# Fitting a minibinder to a lipoyl-binding domain

The binder covers a surface made of a proline-containing loop, a neighbouring strand and a polar patch rich in glutamate. This surface belongs to the lipoyl-binding domain of the bovine dihydrolipoyllysine-residue acetyltransferase component of the pyruvate dehydrogenase complex.

Target sequence: HMQVLLPALSPTMTMGTVQRWEKKVGEKLNEGDLLAEIETDKATIGFEVQEEGYLAKILIPEGTRDVPLGTPLCIIV

Starting binder, 93 residues: SSVKDELFDLLDEMEEAVDEGDQEKFEKYAREFALLHLPAELGPGNPEIDRRAEAFVDQLMGYMRLKNRAKRVRILKSLIRNLRKIVEAMEDR

The predicted pose of the binder on its target:
């Protein structure tokens, strides 16, 4: 029911690569859990869960390169 | 002593503002962070600096204005932690 969008994780970031998903579809998401590893031009960083719920669908498969800011990454219910 | 040291100092002030719930202080230091970081990485004459700084600060202020304090603190500290990693990866200048 809610889309999680790729935010700007630094001022220089224009896109990122979803390196790895740390949660599986159907899994409960608690705030602060690691959701995905995002590769930027400077570093690979951890993107943490911001909203509690359950991971309903992955929209951007891991390994997808050059994902623009604002792209829906997954759906949480 | 260095741009990285100044950036770390700014991140410390931002995190302190998060702990204090001080929106004005947070916005001030977030803007200073972006306006120091962007020229250091893109070059001081880059025409995108002001636009990117504004967009970045606006995004962070969206989180800073969240009414749920625990959620606000958790999200902003996570983002600041990621910014520390970005600053650590910068070349020393």
């Amino acid at each position: 029911h809610m889309q999680v969008l790729l935010p700007a994780l630094s001022p220089t970031m224009t896109m990122g690569t979803v390196q790895r998903w740390e949660k599986k579809v159907g899994e409960k998401l608690n705030e602060g859990d690691l959701l995905a590893e995002i590769e930027t031009d400077k570093a690979t960083i951890g993107f943490e869960v911001q909203e509690e719920g359950y991971l309903a669908k992955i929209l951007i498969p891991e390994g997808t390169r050059d994902v623009p800011l604002g792209t829906p990454l997954c759906i949480i219910v | 002593s260095s741009v990285k040291d100044e950036l770390f100092d700014l991140l410390d002030e931002m995190e302190e503002a998060v702990d204090e719930g001080d929106q004005e202080k947070f916005e001030k230091y977030a803007r200073e962070f972006a306006l120091l970081h962007l020229p250091a990485e893109l070059g001081p004459g880059n025409p995108e600096i002001d636009r990117r700084a504004e967009a970045f600060v606006d995004q962070l202020m969206g989180y800073m204005r969240l009414k749920n304090r625990a959620k606000r603190v958790r999200i902003l500290k996570s983002l600041i932690r990621n910014l520390r990693k970005i600053v650590e990866a910068m070349e020393d200048r």

Binder helices 2 and 3 meet the target loop from Pro7 to Thr12, while helix 4 follows the target strand around Ile45 and reaches Glu31, Gln50 and Glu51. Every structure and binding outcome here is computed rather than measured.

Each trial edits the parent, meaning the best design so far, and is compared with it. Edited residues always belong to the binder.

## Trial 1: p.Lys85Arg

Q: Lys85, in helix 4, rests against target Ile45. What does arginine do here?

A: The design is less likely to bind, by the model, and the parent stays. Arg85 gives up Ile45 for a hydrogen bond to the target's Thr44 backbone, and binder Ile86 leaves target Ser10. The new bond may not repay the lost packing.

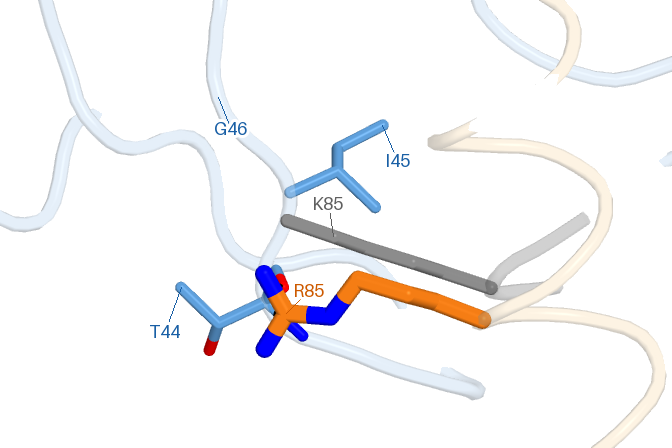
Close-up of p.Lys85Arg, with the old side chain gray, the new one orange, and target Thr44, Ile45 and Gly46 blue. In every panel, a dashed line is a polar contact in that particular model; only those that persist from model to model count as bonds in the text.

## Trial 2: p.Ser78Phe

Q: Ser78, in helix 4, hydrogen-bonds to target Glu48. What happens with an aromatic ring in its place?

A: Predicted binding becomes far less likely, so the edit is dropped. Phe78 lies against target Gly46, Phe47 and Glu48, but the serine's bond disappears, as does the one from binder Asn82 to the Gly46 backbone. The ring may fit poorly among its present neighbours.

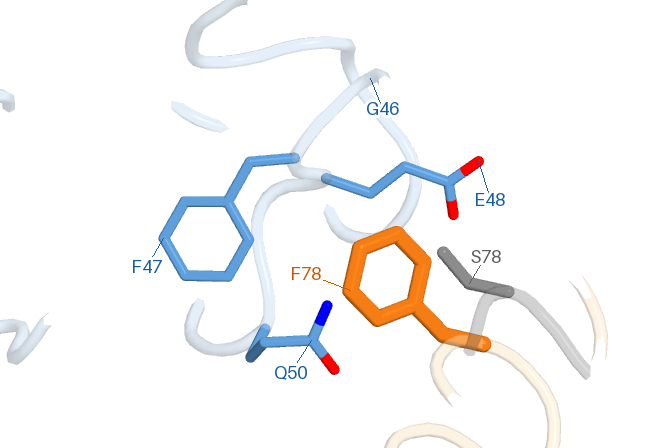
The p.Ser78Phe edit beside target Gly46, Phe47, Glu48 and Gln50.

## Trial 3: p.Leu83Phe

Q: Leu83, in helix 4, touches target Ser10. How does phenylalanine compare?

A: By the model, this variant is far less likely to bind, and it is discarded. Its placement is too uncertain to assign contacts, so crowding near Ser10 is only a guess.

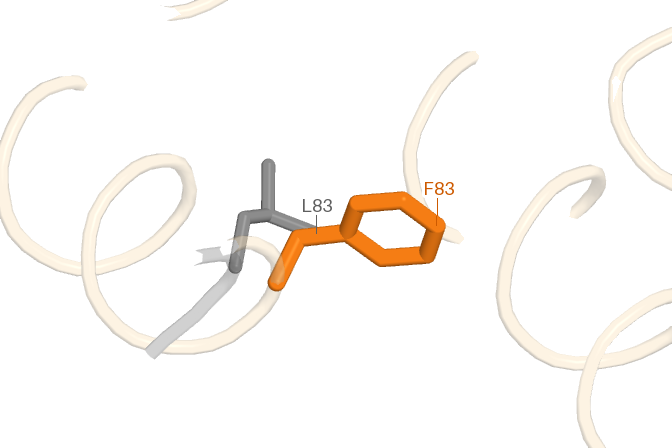
Close-up of p.Leu83Phe, with the parent overlaid on the new pose.

## Trial 4: p.Gln59Met + p.Ile75His

Q: Gln59, in helix 3, touches target Pro7 and Ala8 and hydrogen-bonds to the Ala8 backbone. Ile75, in helix 4, meets target Gln50. What follows from replacing both?

A: The model finds binding less likely, and neither edit is kept. His75 still meets Gln50, but Met59 only grazes Ala8. Methionine cannot reproduce the amide's hydrogen bond, a plausible cost, though the edits are not tested separately.

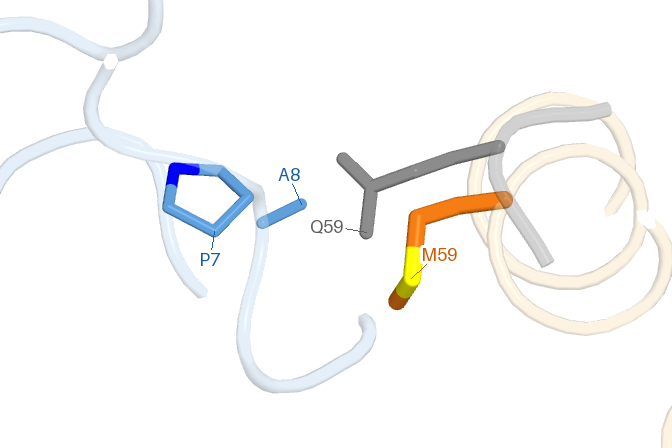
The p.Gln59Met edit beside target Pro7 and Ala8.

## Trial 5: p.Lys71Tyr + p.Asn82Ile

Q: In helix 4, Lys71 forms a salt bridge with target Glu51, while Asn82 touches target Ile45 and bonds to the Gly46 backbone. How do less polar replacements fare?

A: The pair is far less likely to bind, by the model, and is set aside. No reliable arrangement emerges. Neither replacement can make the original polar interaction, but the responsible edit is unknown.

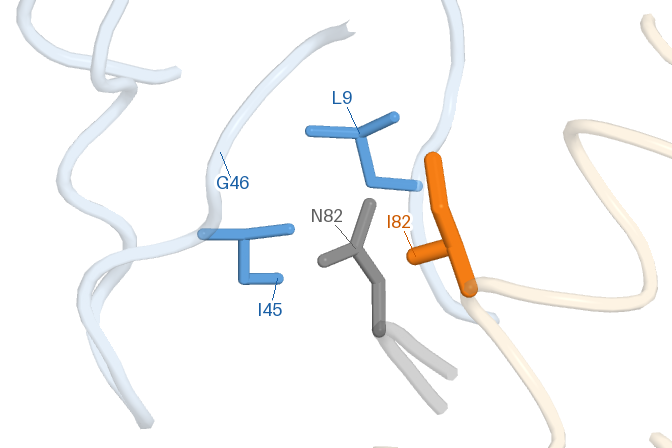
The p.Asn82Ile edit with target Leu9, Ile45 and Gly46.

## Trial 6: p.Ile75Val + p.Ser78Phe

Q: Ile75 touches target Gln50, and Ser78 bonds to target Glu48. What if Phe78 comes with a smaller residue one helical turn away?

A: Binding is again far less likely in the prediction, and the parent stands. Val75 keeps Gln50, and Phe78 spreads across target Gly46, Phe47, Glu48 and Gln50. Binder Gln59 loses its bond to target Ala8. Trimming position 75 apparently does not accommodate the ring.

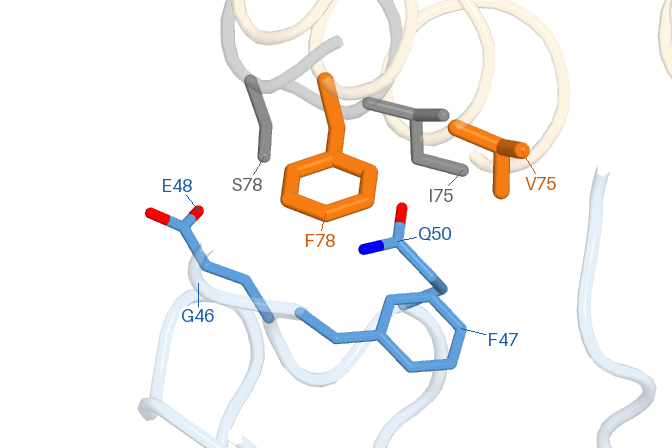
The p.Ile75Val + p.Ser78Phe edits beside target Gly46, Phe47, Glu48 and Gln50.

## Trial 7: p.Ser78Phe + p.Asn82Val

Q: Ser78 bonds to target Glu48, while Asn82 meets target Ile45 and bonds to the Gly46 backbone. What if both become hydrophobic?

A: This design is slightly more likely to bind, by the model, and becomes the parent. Phe78 contacts target Phe47 and Glu48, and Val82 contacts Leu9 and Ile45. Binder Arg74 and Lys85 gain bonds to the target backbone at Gln50 and Thr44, respectively.

Only Val82 separates this design from trial 2, so valine makes the difference when Phe78 is present. The two probably form a compatible nonpolar patch.

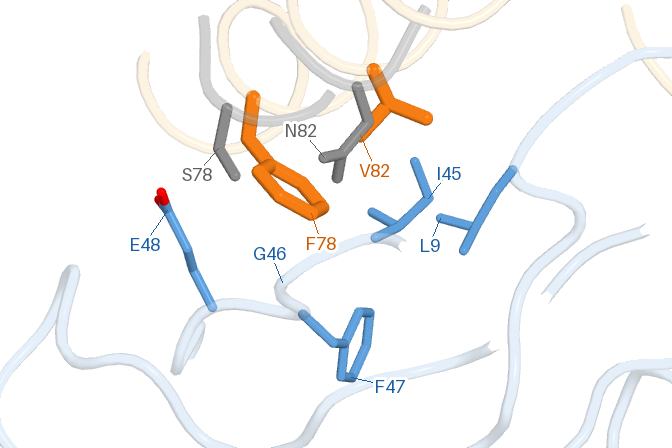
The p.Ser78Phe + p.Asn82Val edits with target Leu9 and Ile45 through Glu48.

## Trial 8: p.Glu91Pro + p.Arg93Gln

Q: Glu91 and Arg93 sit in the binder's tail without lasting target contacts. Does changing them matter?

A: The computed result is a design less likely to bind, so both edits are dropped. The new residues also stay off the target, yet binder Arg74 loses its bond to target Gln50, Ile75 leaves that same residue, and Ile86 leaves target Ser10. Proline may disturb the end of helix 4, but no direct contact explains this.

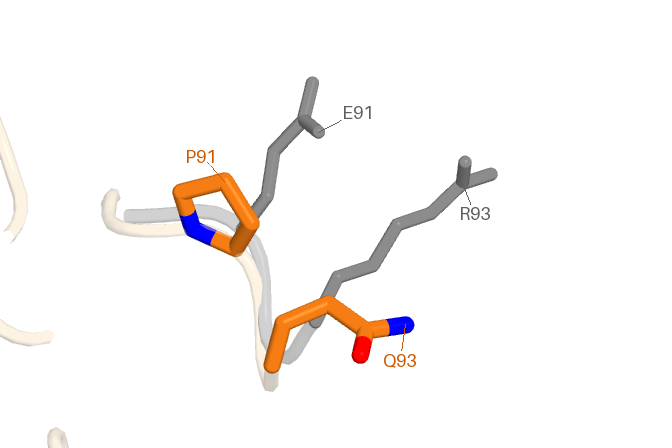
Close-up of p.Glu91Pro + p.Arg93Gln.

## Trial 9: p.Phe56Trp + p.Lys71Arg + p.Ile75Leu + p.Val82Phe

Q: Phe56, in helix 3, covers target Ser10 and Pro11. Lys71 pairs with target Glu51, Ile75 touches target Gln50, and Val82 meets target Leu9 and Ile45. What does this mostly bulkier set do?

A: It leaves the binder less likely to bind, by the model, and is not retained. Trp56 adds a bond to the target's Ala8 backbone, Arg71 keeps the salt bridge, Leu75 bonds through its backbone to Gln50, and Phe82 extends to target Thr40 and Ala43. However, binder Arg52 and Gln59 lose their bonds to the target loop. Added bulk may displace useful interactions, though no single edit can be blamed.

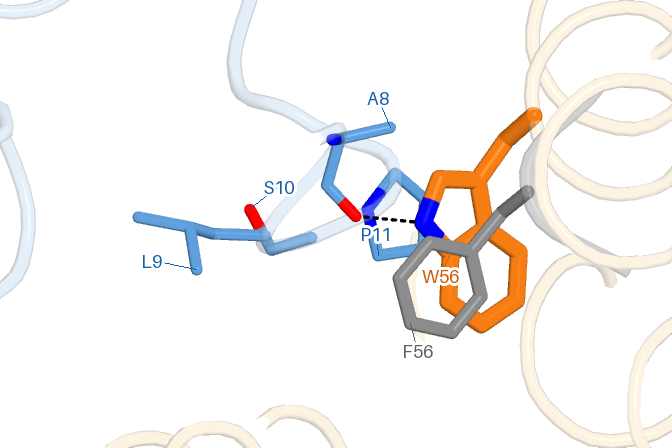
The p.Phe56Trp edit beside target Ala8, Leu9, Ser10 and Pro11.

## Trial 10: p.Glu27Lys + p.Leu79His

Q: Glu27, in helix 2, has no persistent target contact, and Leu79, in helix 4, just brushes target Leu9. How do lysine and histidine compare?

A: The model rates the design more likely to bind, and both edits carry forward. His79 rests against target Pro7, binder Phe78 gains target Leu9, and Lys27 has no steady partner. Histidine may fit the loop better, although the charge reversal could also suit this acidic target.

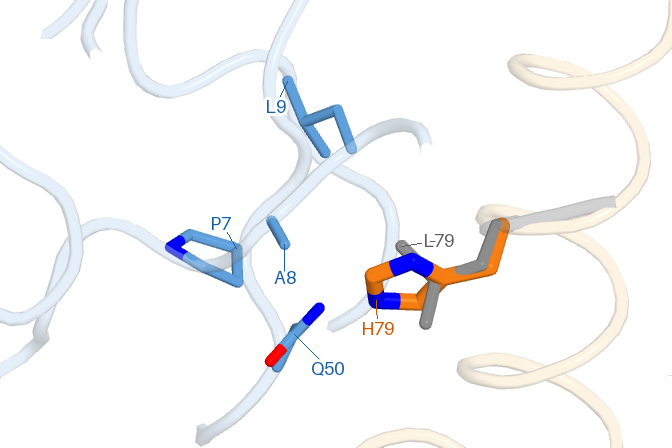
The p.Leu79His edit with target Pro7, Ala8, Leu9 and Gln50.

## Trial 11: p.Glu32Gln + p.Pro39Lys + p.Ile75Val + p.Glu88Lys

Q: Ile75 touches target Gln50. Glu32 and Pro39, in helix 2, and Glu88, in helix 4, make no lasting target contacts. What comes of editing them together?

A: Binding becomes more likely, by the model, making this the new parent. Val75 only skims Gln50, and the other new residues remain outside the interface. Binder Glu41 now lies against target Lys42, and Phe56 reaches target Ala8. A more positive charge or a steadier helix without proline could contribute, but neither effect is isolated.

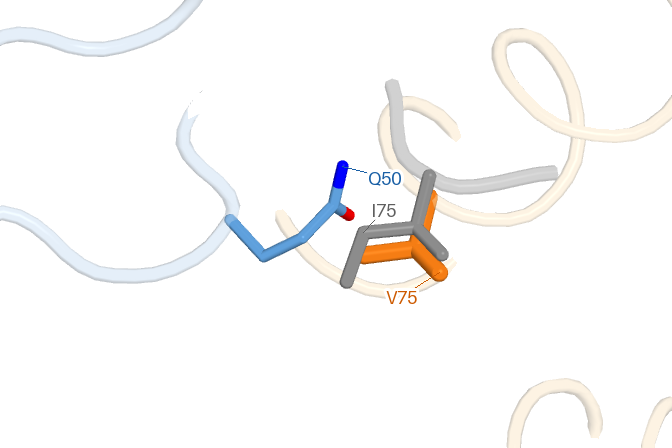
The p.Ile75Val edit beside target Gln50.

## Trial 12: p.Phe56Leu + p.Gln59Ile

Q: Phe56 spans target Ala8, Ser10 and Pro11, while Gln59 bonds to the Ala8 backbone. What happens with aliphatic side chains at both sites?

A: The variant is predicted to be far less likely to bind and is rejected. Leu56 retains only Pro11, and Ile59 hardly reaches Ala8. Losing the broad ring and the hydrogen bond together probably loosens the modelled hold on the loop.

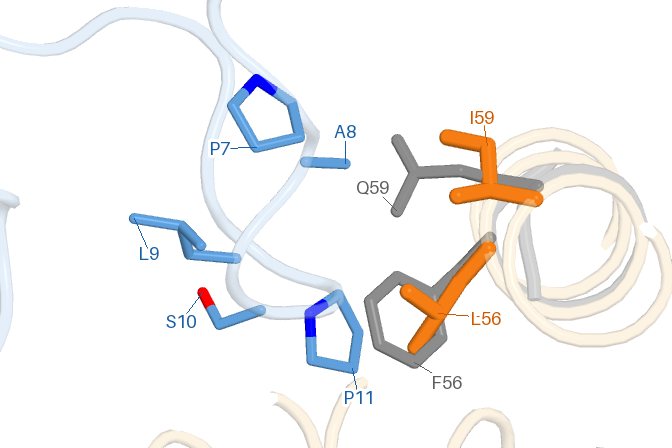
The p.Phe56Leu + p.Gln59Ile edits along target Pro7 through Pro11.

## Trial 13: p.His37Leu

Q: His37, in helix 2, sits against target Pro11. What does leucine change?

A: By the model, the design is slightly more likely to bind, and it becomes the parent. Leu37 touches the same proline, so the contacts do not explain the gain. A nonpolar side chain may simply suit that ring better.

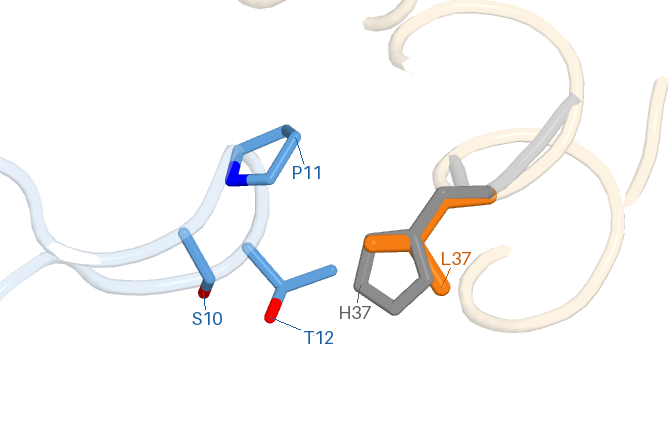
The p.His37Leu edit beside target Ser10, Pro11 and Thr12.

## Trial 14: p.Lys27Tyr + p.Leu37His + p.Asp50Glu + p.Phe78Tyr

Q: Leu37 touches target Pro11, and Phe78 touches target Phe47 and Glu48. Lys27 and Asp50, in helices 2 and 3, lack steady target contacts. How does this combination fare?

A: It is about as likely to bind as the parent, by the model, so the parent stays. Tyr78 leaves Phe47 but bonds to the target backbone at Gly46 and Glu48. His37 keeps Pro11, while Tyr27 and Glu50 find no lasting partner. Small gains and losses may cancel.

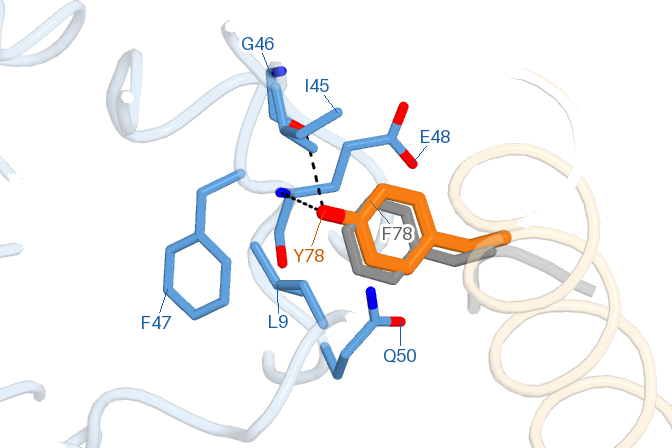
The p.Phe78Tyr edit with target Leu9, Ile45 through Glu48, and Gln50.

## Trial 15: p.Phe78Ile

Q: Phe78 lies against target Phe47 and Glu48. What does isoleucine do there?

A: The model makes binding far less likely, and the edit is dropped. Ile78 keeps Glu48 but misses Phe47, and binder Lys85 loses its contacts with target Ala43 and Thr44. Despite new bonds to the loop elsewhere, a shorter, branched side chain seems unable to replace the ring along the strand.

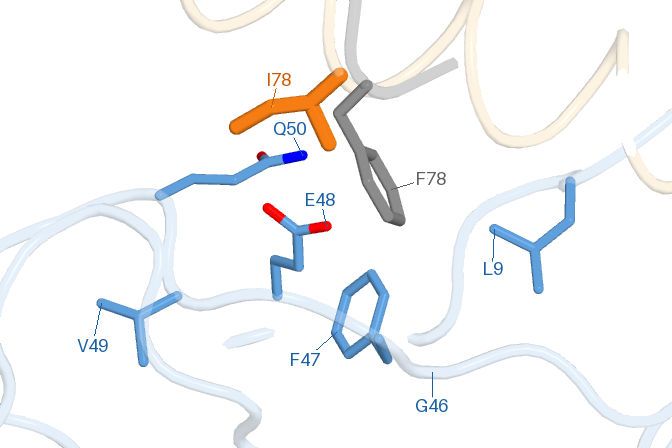
The p.Phe78Ile edit with target Leu9 and Gly46 through Gln50.

## The final design

The best design comes from trial 13 and carries p.Glu27Lys + p.Glu32Gln + p.His37Leu + p.Pro39Lys + p.Ile75Val + p.Ser78Phe + p.Leu79His + p.Asn82Val + p.Glu88Lys. By the model, it is far more likely to bind than the start, and its interface is predicted with confidence.

Final sequence: SSVKDELFDLLDEMEEAVDEGDQEKFKKYARQFALLLLKAELGPGNPEIDRRAEAFVDQLMGYMRLKNRAKRVRVLKFHIRVLRKIVKAMEDR

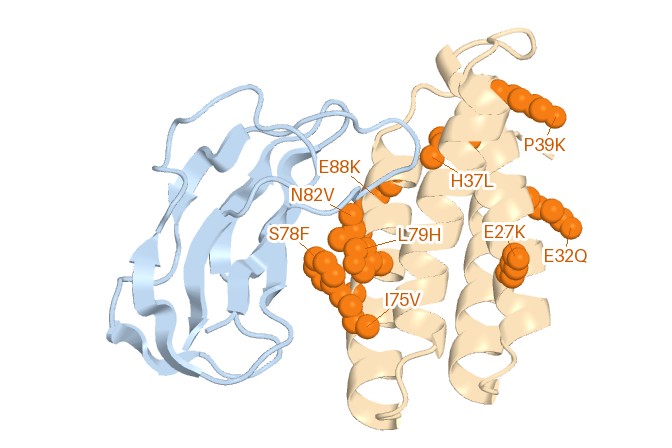
The final complex, with the target pale blue, the binder pale orange, and side chains that differ from the start as orange spheres.

## What this target wants from a binder

Around target Pro11, the predictions favor nonpolar cover from binder Phe33, Ala34, Leu37, Leu38 and Phe56. Nearby, they favor the Gln59 amide bonded to target Ala8, with His79 against target Pro7.

Along the strand, they favor an aromatic ring at binder position 78 together with a small valine at 82, and lysine over arginine at 85. Salt bridges persist from binder Glu41, Lys71, Arg74 and Arg81 to target Lys42, Glu51, Glu31 and Glu48, respectively.

In the binder, the predictions argue against Phe83, Ile78, and Phe78 while Asn82 remains. Combined edits also suggest avoiding hydrophobic replacements for Gln59, resizing Phe56, larger hydrophobes at 82 and proline in the tail, although their individual effects remain unresolved.